# Nanobody mutations against a DUF1844 domain-containing protein

The target is a DUF1844 domain-containing protein from unclassified Candidatus Bathyarchaeota.

Target sequence: MSKPDPPGNSPQSFDLTALDLDHLLGLFINILTAKAWQYMGLRLIPGKEEAEKDLVKAAAAIDSLSVMVDKLAPRLPEEDLAGLRAILTDLQINYARQS

Starting nanobody, numbered sequentially rather than by an antibody scheme: EVQLVESGGGVVQPGGSLRLSCAASGFRLFIYNLYWYRQAAGIERELIASINVLGITNYVDSVKGRFTISRDNSENTMYLQMNSLRAEDTGLYYCASRLAAGPDPGDEKYKYWGQGTLVTVSS

Backbone model:
């Protein structure tokens, strides 16, 4: 990897549309899981000293996760699917405790 | 059976190169964040490189510029390219995977570990 170029010329730029759909769904599931914990006030946002609670956004993140897991499910081994569903269940239970 | 299996370790002279592989079976790497750890004799296992689901990489200072972590989701395999090896790079190298972030960064779920592959750098 060469020395950094000016902004916009970085060789490490990543075009997400080059990823296969399953990879994108896995990525979004990872990100939205973290966001759901953050919006429930149970995980800190990087660089913040306090949790930022927003249950409307937490619910939206959890609902989006549920749909994405369902769409990815037919293409996953059972161990992966079970892991994702366990994560979703944990989020849903903790959401119910917050509301 | 869920497992991670490292390979590619061996004996190499200082300044040499090795490429480690970490192959997954029973689960698909594309939804996991991936890690290489190193353990020298008498020392706790240390994280040396990571690559997340986006492909964003991080390295500890002692390996920056010499080691490159990569992932090949279609082959269900992660790699560590090690160049300019030094005697202090000698140790057991482990791969690990983690499915998703939990509420506490230290309380992370679904972490799988390989058994390790030995790298010996000696003249």

Every structure and outcome here comes from computational prediction, and none from a laboratory measurement.

## CDR3 and CDR1 against the target's helices

Problem 1. Rate glycine in place of the binder's Ala100, in CDR3, as positive, negative or null for affinity.

Solution. Null, by prediction. Alanine only grazes target Asn30, and glycine does the same, so the methyl group appears to contribute little. The starting nanobody remains the best design so far, the one that each step modifies and is compared with.

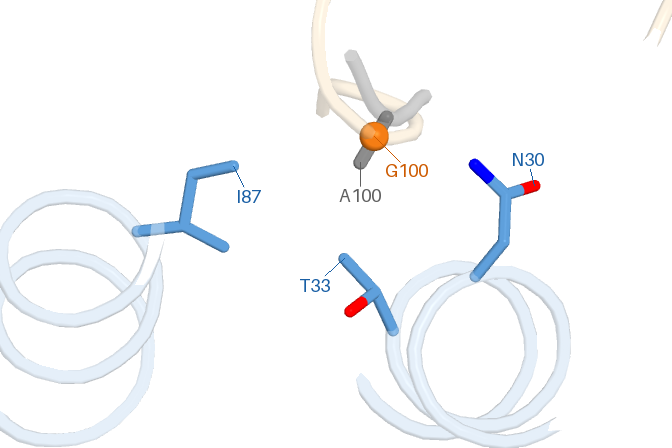
Glycine in place of Ala100, with the old side chain gray, the new one orange, and target Asn30, Thr33 and Ile87 blue. The close-ups each come from a single predicted structure, whose polar contacts are dashed; some don't hold up in repeat predictions, and the text doesn't count them.

Problem 2. How would threonine in place of Arg28, in CDR1, change the interaction with the target?

Solution. It is predicted to weaken it. Arginine rests against target Pro77 and makes a backbone hydrogen bond to target Asp80. Threonine keeps that bond and adds another to Asp80, but loses Pro77, while binder Phe30 loses target Leu76. The extra bond seems not to repay the lost packing, and Arg28 stays.

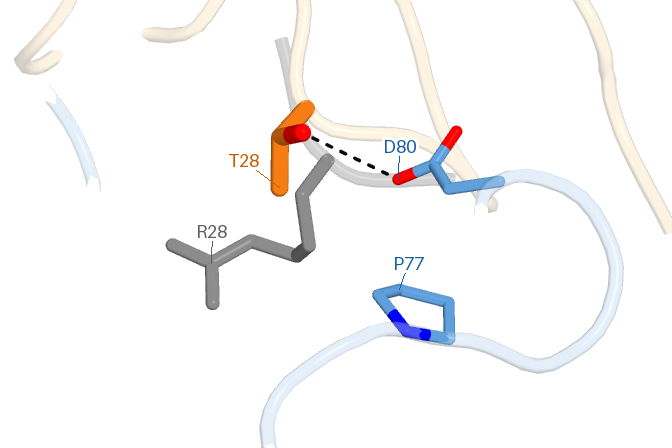
Threonine in place of Arg28, beside target Pro77 and Asp80.

Problem 3. Glutamine in place of Ala101, in CDR3: good idea or bad idea for binding?

Solution. Neither, really: predicted binding holds steady. Alanine lightly brushes target Thr33 and Trp37, whereas glutamine makes a backbone hydrogen bond to Trp37. The new bond brings no evident advantage, so Ala101 is kept.

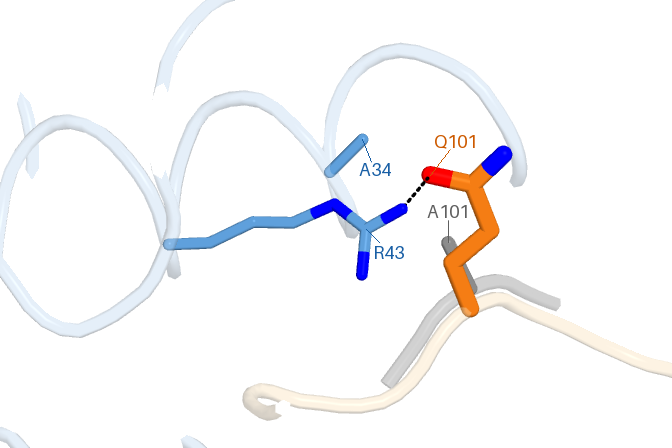
Glutamine in place of Ala101, with target Ala34 and Arg43.

Problem 4. Is the variant with valine in place of the binder's Ile31, in CDR1, a stronger binder?

Solution. No, it is predicted to be weaker. Isoleucine packs against target Asp80 and Leu84. The valine variant cannot be placed reliably on the target, so its contacts are unknown. Being one carbon smaller, valine may underfill this spot. The mutation is dropped.

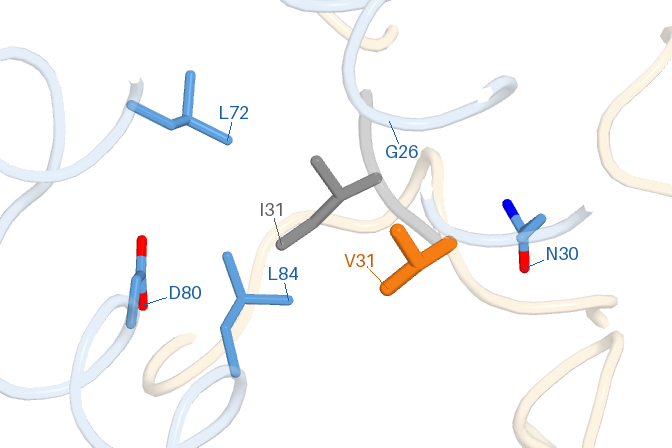
Valine in place of binder Ile31, among target Gly26, Asn30, Leu72, Asp80 and Leu84.

Problem 5. Would phenylalanine in place of Tyr32, in CDR1, be considered an affinity-maturing mutation?

Solution. No, it erodes predicted affinity. Tyrosine hydrogen-bonds to target Asp80, and phenylalanine lacks the hydroxyl for such a bond. The variant's modelled position is uncertain, but the loss suggests that this carboxylate needs a polar partner. Tyr32 stays.

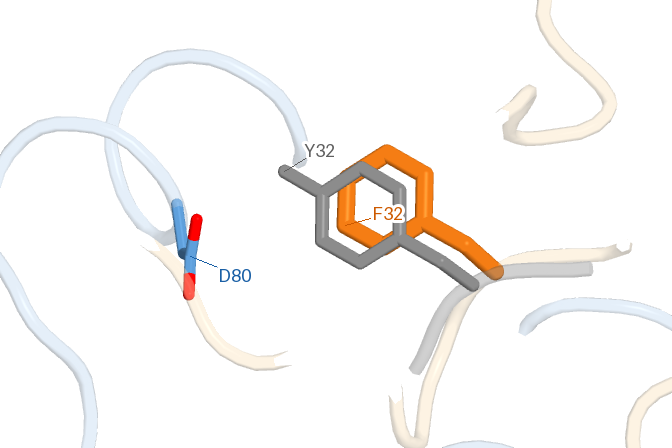
Phenylalanine in place of Tyr32, next to target Asp80.

## Around target Trp37, Asp90 and Pro77

Problem 6. Rate lysine in place of Pro103 together with arginine in place of Lys109, both in CDR3, as positive, negative or null.

Solution. Positive for predicted affinity. Lysine at 103 lies against target Trp37, as proline did. At 109, lysine scarcely reaches target Asp90, but arginine forms a salt bridge with it, plausibly because its guanidinium group reaches farther and offers more hydrogen-bonding directions. This step cannot divide the credit between the mutations. Both enter the best design so far.

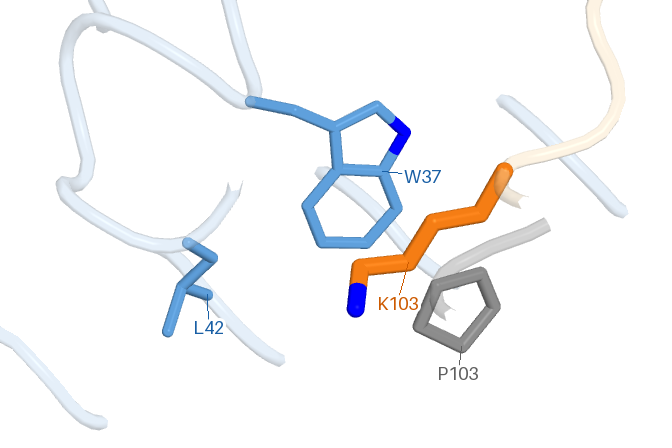
Lysine in place of Pro103 near target Trp37 and Leu42, with the old binder laid onto the new pose.

Problem 7. How would tyrosine in place of Phe27, in CDR1, plus valine in place of Arg109, in CDR3, change the interaction?

Solution. The pair is expected to weaken it greatly. Either ring at 27 only skims target Pro77 and Asp80. Valine, short and uncharged, gives up the salt bridge to target Asp90 and finds no lasting contact. That is the likelier cause, though it is not isolated. Neither mutation is kept.

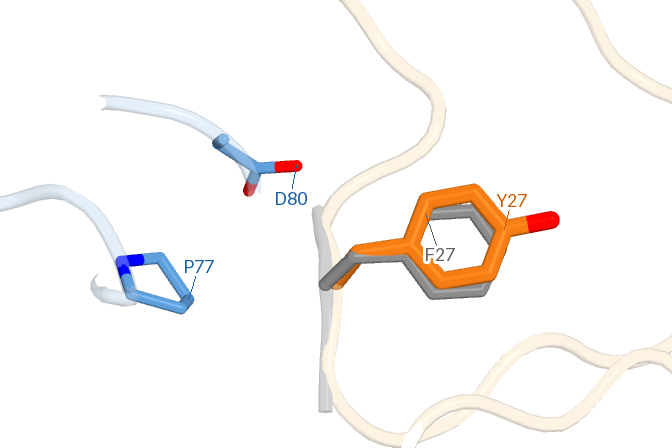
Tyrosine in place of Phe27, near target Pro77 and Asp80.

Problem 8. Phenylalanine in place of the binder's Gly26, in CDR1, and lysine in place of Arg109, in CDR3: good idea or bad idea?

Solution. Bad idea; predicted binding drops sharply. Glycine grazes target Pro77 and Glu79, and phenylalanine grazes only Pro77. Lysine keeps the positive charge yet loses the bridge to target Asp90. New packing of binder Tyr32 on target Asp80, and of binder Tyr110 on target Ile87, does not compensate. Steps 6 to 8 all point to arginine specifically, although each includes a second mutation. The binder keeps Gly26 and Arg109.

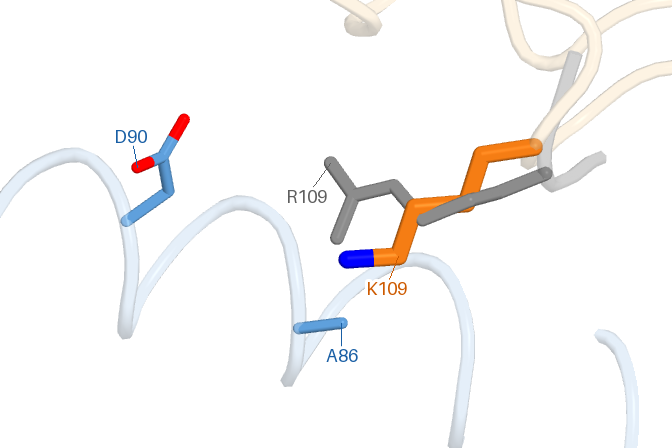
Lysine in place of Arg109, with target Ala86 and Asp90.

## Around target His23, Glu79 and Leu42

Problem 9. Is the variant with serine in place of Phe30, in CDR1, a stronger binder?

Solution. No, it is computed to be far weaker. The phenyl ring nestles among target Asp22, His23, Gly26, Leu72 and Leu76, whereas the serine variant yields no dependable pose. A small polar side chain presumably cannot fill this partly hydrophobic site. Phe30 stays.

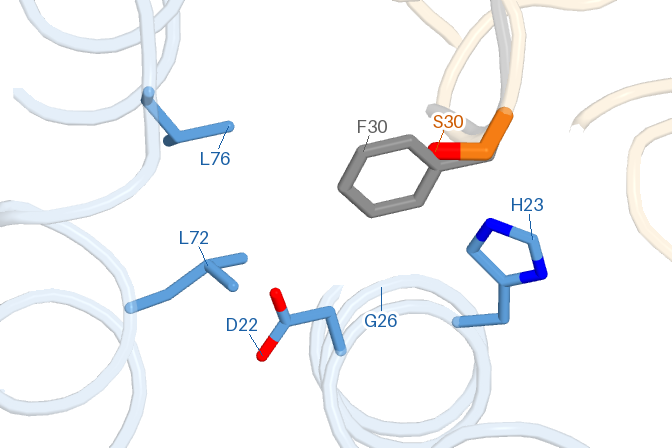
Serine in place of Phe30, laid onto the earlier design's pose, among target Asp22, His23, Gly26, Leu72 and Leu76.

Problem 10. Would lysine in place of Tyr112, in CDR3, count as affinity-maturing?

Solution. Yes, it matures predicted affinity. Tyrosine packs against target Glu79 and hydrogen-bonds to it. Lysine keeps the packing and forms a salt bridge, so charge pairing probably explains the gain. Elsewhere, binder Phe27, Lys103 and Tyr110 pick up target Glu79, Leu42 and Ile87, respectively. Binder Val53 and Ala100 lose target Asn30, and Tyr110 loses target Gly83. Lys112 is carried forward.

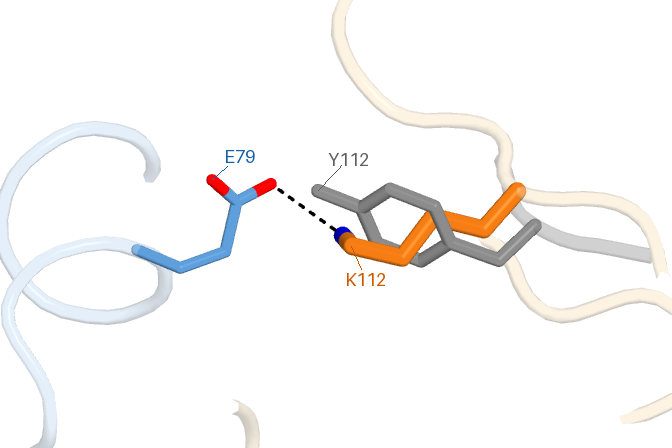
Lysine in place of Tyr112, beside target Glu79.

Problem 11. Rate histidine in place of both Phe30, in CDR1, and Leu99, in CDR3, as positive, negative or null.

Solution. Strongly negative for predicted affinity. Beforehand, Phe30 contacts target His23, Leu72 and Leu76, while Leu99 covers target Gly83, Leu84 and Ile87. No trustworthy arrangement emerges for the variant. Polar imidazole rings probably suit these largely nonpolar patches poorly, though the share of each is unknown. Both mutations are discarded.

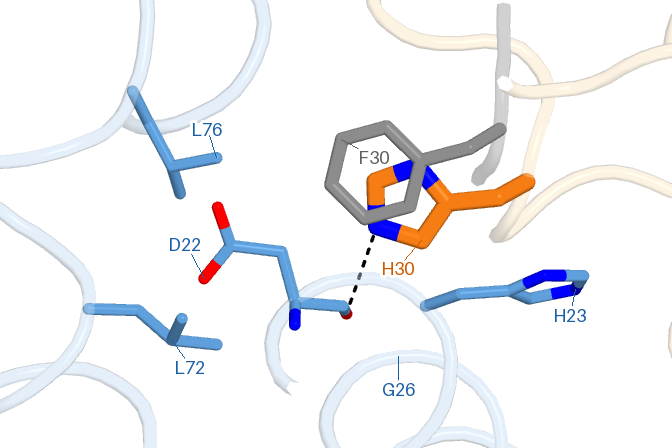
Histidine in place of Phe30, with target Asp22, His23, Gly26, Leu72 and Leu76.

Problem 12. How would histidine in place of Lys103, in CDR3, change the interaction?

Solution. It is predicted to change little. Lysine lies against target Trp37 and Leu42, and histidine keeps only Trp37. Proline also reaches that tryptophan, so the contact seems open to quite different side chains. Lys103 remains.

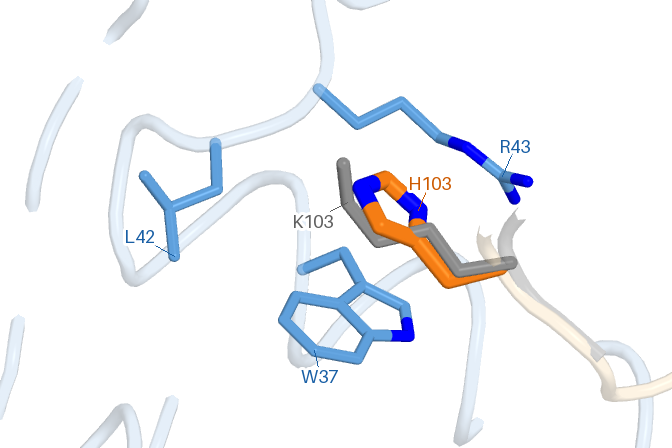
Histidine in place of Lys103, near target Trp37, Leu42 and Arg43.

## CDR2 and the target's acidic pair, Glu79 and Asp80

Problem 13. Phenylalanine in place of Leu54, in CDR2: good idea or bad idea for binding?

Solution. Good idea; predicted affinity rises. Leucine touches only target Leu27, while phenylalanine spans target Leu27 and Ile31, one helical turn apart. The larger ring probably buries more hydrophobic surface. Phe54 joins the best design so far.

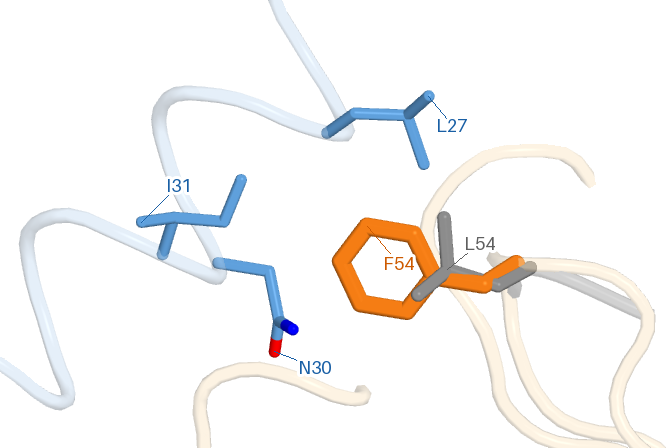
Phenylalanine in place of Leu54, with target Leu27, Asn30 and Ile31.

Problem 14. Is the variant with tyrosine in place of Lys112, in CDR3, a stronger binder?

Solution. No, its modelled binding is weaker. Packing against target Glu79 persists, but the salt bridge reverts to a hydrogen bond. Binder Phe27 loses Glu79, binder Lys103 loses target Leu42, and binder Tyr110 trades target Ile87 for Gly83. This mirrors step 10 and supports a preference for positive charge here. Lys112 stays.

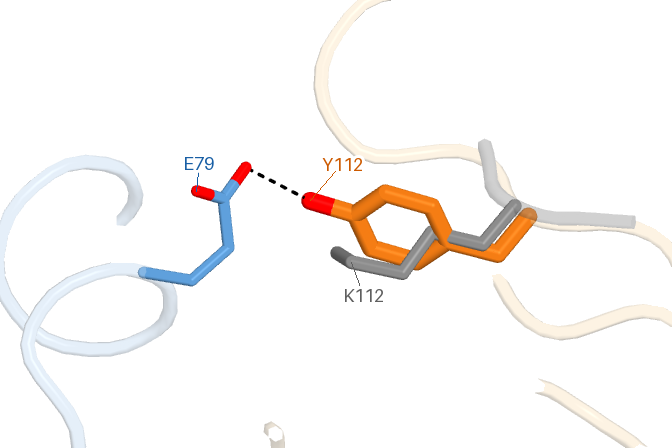
Tyrosine in place of Lys112, beside target Glu79.

Problem 15. Would arginine in place of Tyr32, in CDR1, be an affinity-maturing mutation?

Solution. No, predicted affinity stays flat. Tyrosine's hydrogen bond and packing with target Asp80 give way to a salt bridge, and binder Leu99 loses target Leu84. Read alongside step 5, this suggests that position 32 needs a hydrogen-bond donor, with no net reward for charge. Tyr32 is retained.

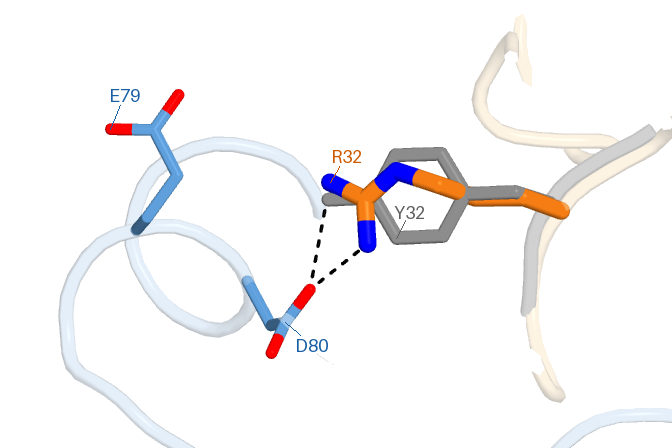
Arginine in place of Tyr32, near target Glu79 and Asp80.

## The target's leucine and isoleucine surfaces

Problem 16. Rate tryptophan in place of Phe30, in CDR1, as positive, negative or null for affinity.

Solution. Negative, by prediction. Both rings contact target Asp22 and His23, but tryptophan loses target Leu72 and Leu76. Its bulkier indole may be unable to settle against them. With the serine and histidine variants, this implies that the site selects for shape as well as hydrophobicity. Phe30 stays.

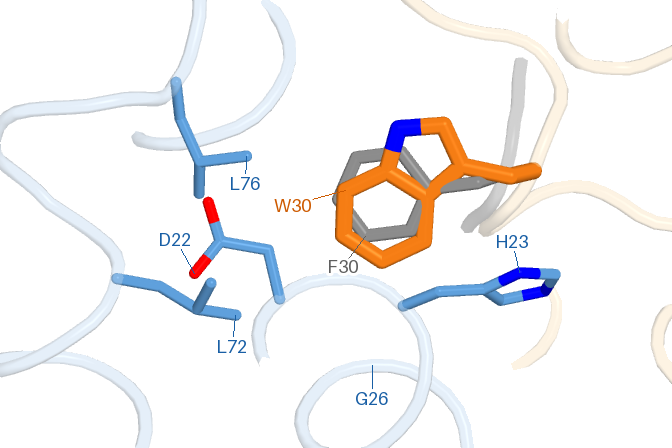
Tryptophan in place of Phe30, among target Asp22, His23, Gly26, Leu72 and Leu76.

Problem 17. How would tyrosine in place of Phe54, in CDR2, change the interaction?

Solution. It is expected to leave it about the same. Both rings cover target Leu27 and Ile31, and tyrosine adds a hydrogen bond to target Asn30. That bond may merely offset the cost of taking the hydroxyl out of water. Phe54 is kept.

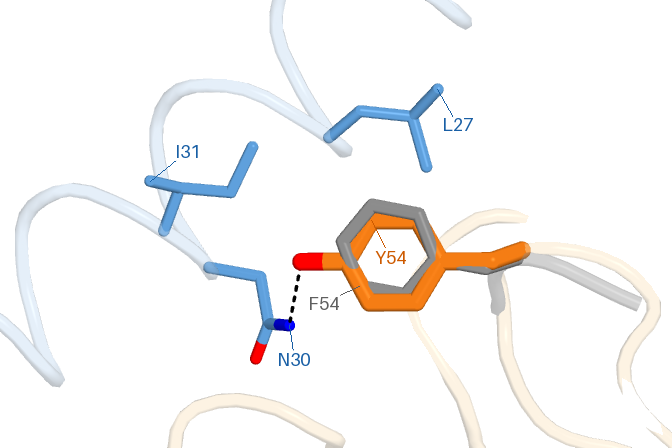
Tyrosine in place of Phe54, with target Leu27, Asn30 and Ile31.

Problem 18. Leucine in place of both the binder's Ile31, in CDR1, and its Gly102, in CDR3: good idea or bad idea?

Solution. Good idea; computed affinity rises. Leu31 keeps isoleucine's contacts with target Asp80 and Leu84 and adds target Leu76. Gly102 only brushes target Arg43 and Ile87, whereas Leu102 packs against Ile87. Either mutation could help by burying nonpolar surface, and neither is tested alone.

Other contacts shift too. Binder Tyr110 moves from target Ile87 to Ala82 and Gly83, and binder Phe30 and Leu99 lose target Leu72 and Leu84, respectively. Binder Asp107 comes close to the like-charged target Asp90, a possible cost. Both leucines are carried forward.

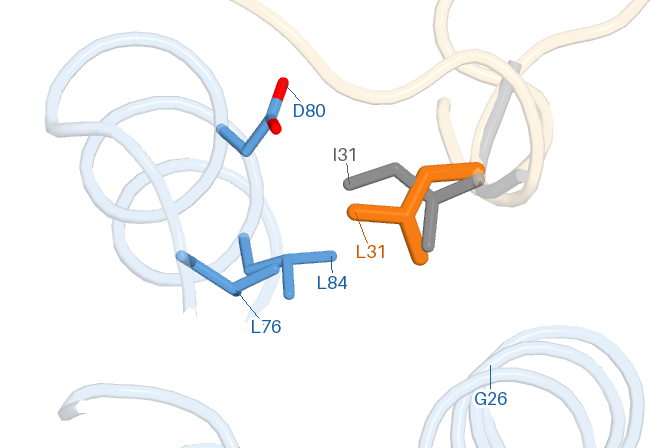
Leucine in place of binder Ile31, with target Gly26, Leu76, Asp80 and Leu84.

## The whole interface

The overall best design comes from step 18 and differs from the start by Leu31, Phe54, Leu102, Lys103, Arg109 and Lys112. Its interface is modelled with confidence, and its predicted binding is far better than the starting nanobody's.

Final sequence: EVQLVESGGGVVQPGGSLRLSCAASGFRLFLYNLYWYRQAAGIERELIASINVFGITNYVDSVKGRFTISRDNSENTMYLQMNSLRAEDTGLYYCASRLAALKDPGDERYKKWGQGTLVTVSS

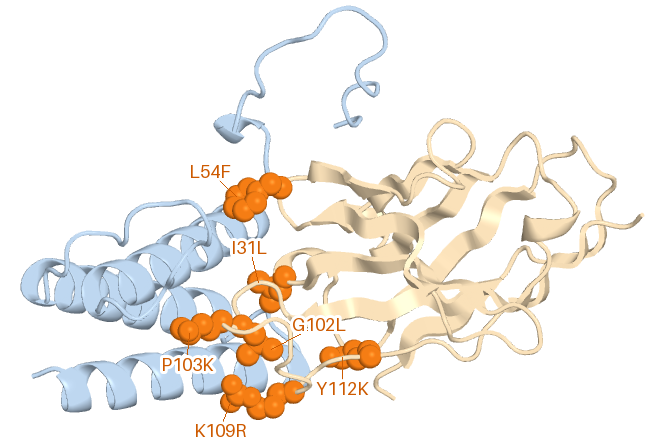
The whole final complex, with the target pale blue, the binder pale orange and the side chains that differ from the start as orange spheres.

The predictions favor well-fitted hydrophobic side chains along the target's helices. Binder position 30 does best with phenylalanine, between target His23 and Leu76, and position 54 with phenylalanine or tyrosine across target Leu27 and Ile31. Position 31 suits leucine or isoleucine against target Leu84. Leucines at 99 and 102 cover target Ile87, although their support comes only from paired mutations.

They also favor a partner for each of three acidic target residues: lysine at binder position 112 for Glu79, a donor such as tyrosine or arginine at 32 for Asp80, and probably arginine at 109 for Asp90. Binder Arg28, lying against target Pro77, is preferred to threonine, while positions 100, 101 and 103 tolerate the alternatives tried.

They argue against a small, polar or oversized residue at 30, valine at 31, a ring without a donor at 32, tyrosine rather than lysine at 112, and probably valine or lysine at 109. An added hydrogen bond is not enough to justify a mutation, since those gained at 28, 101 and 54 bring no predicted improvement.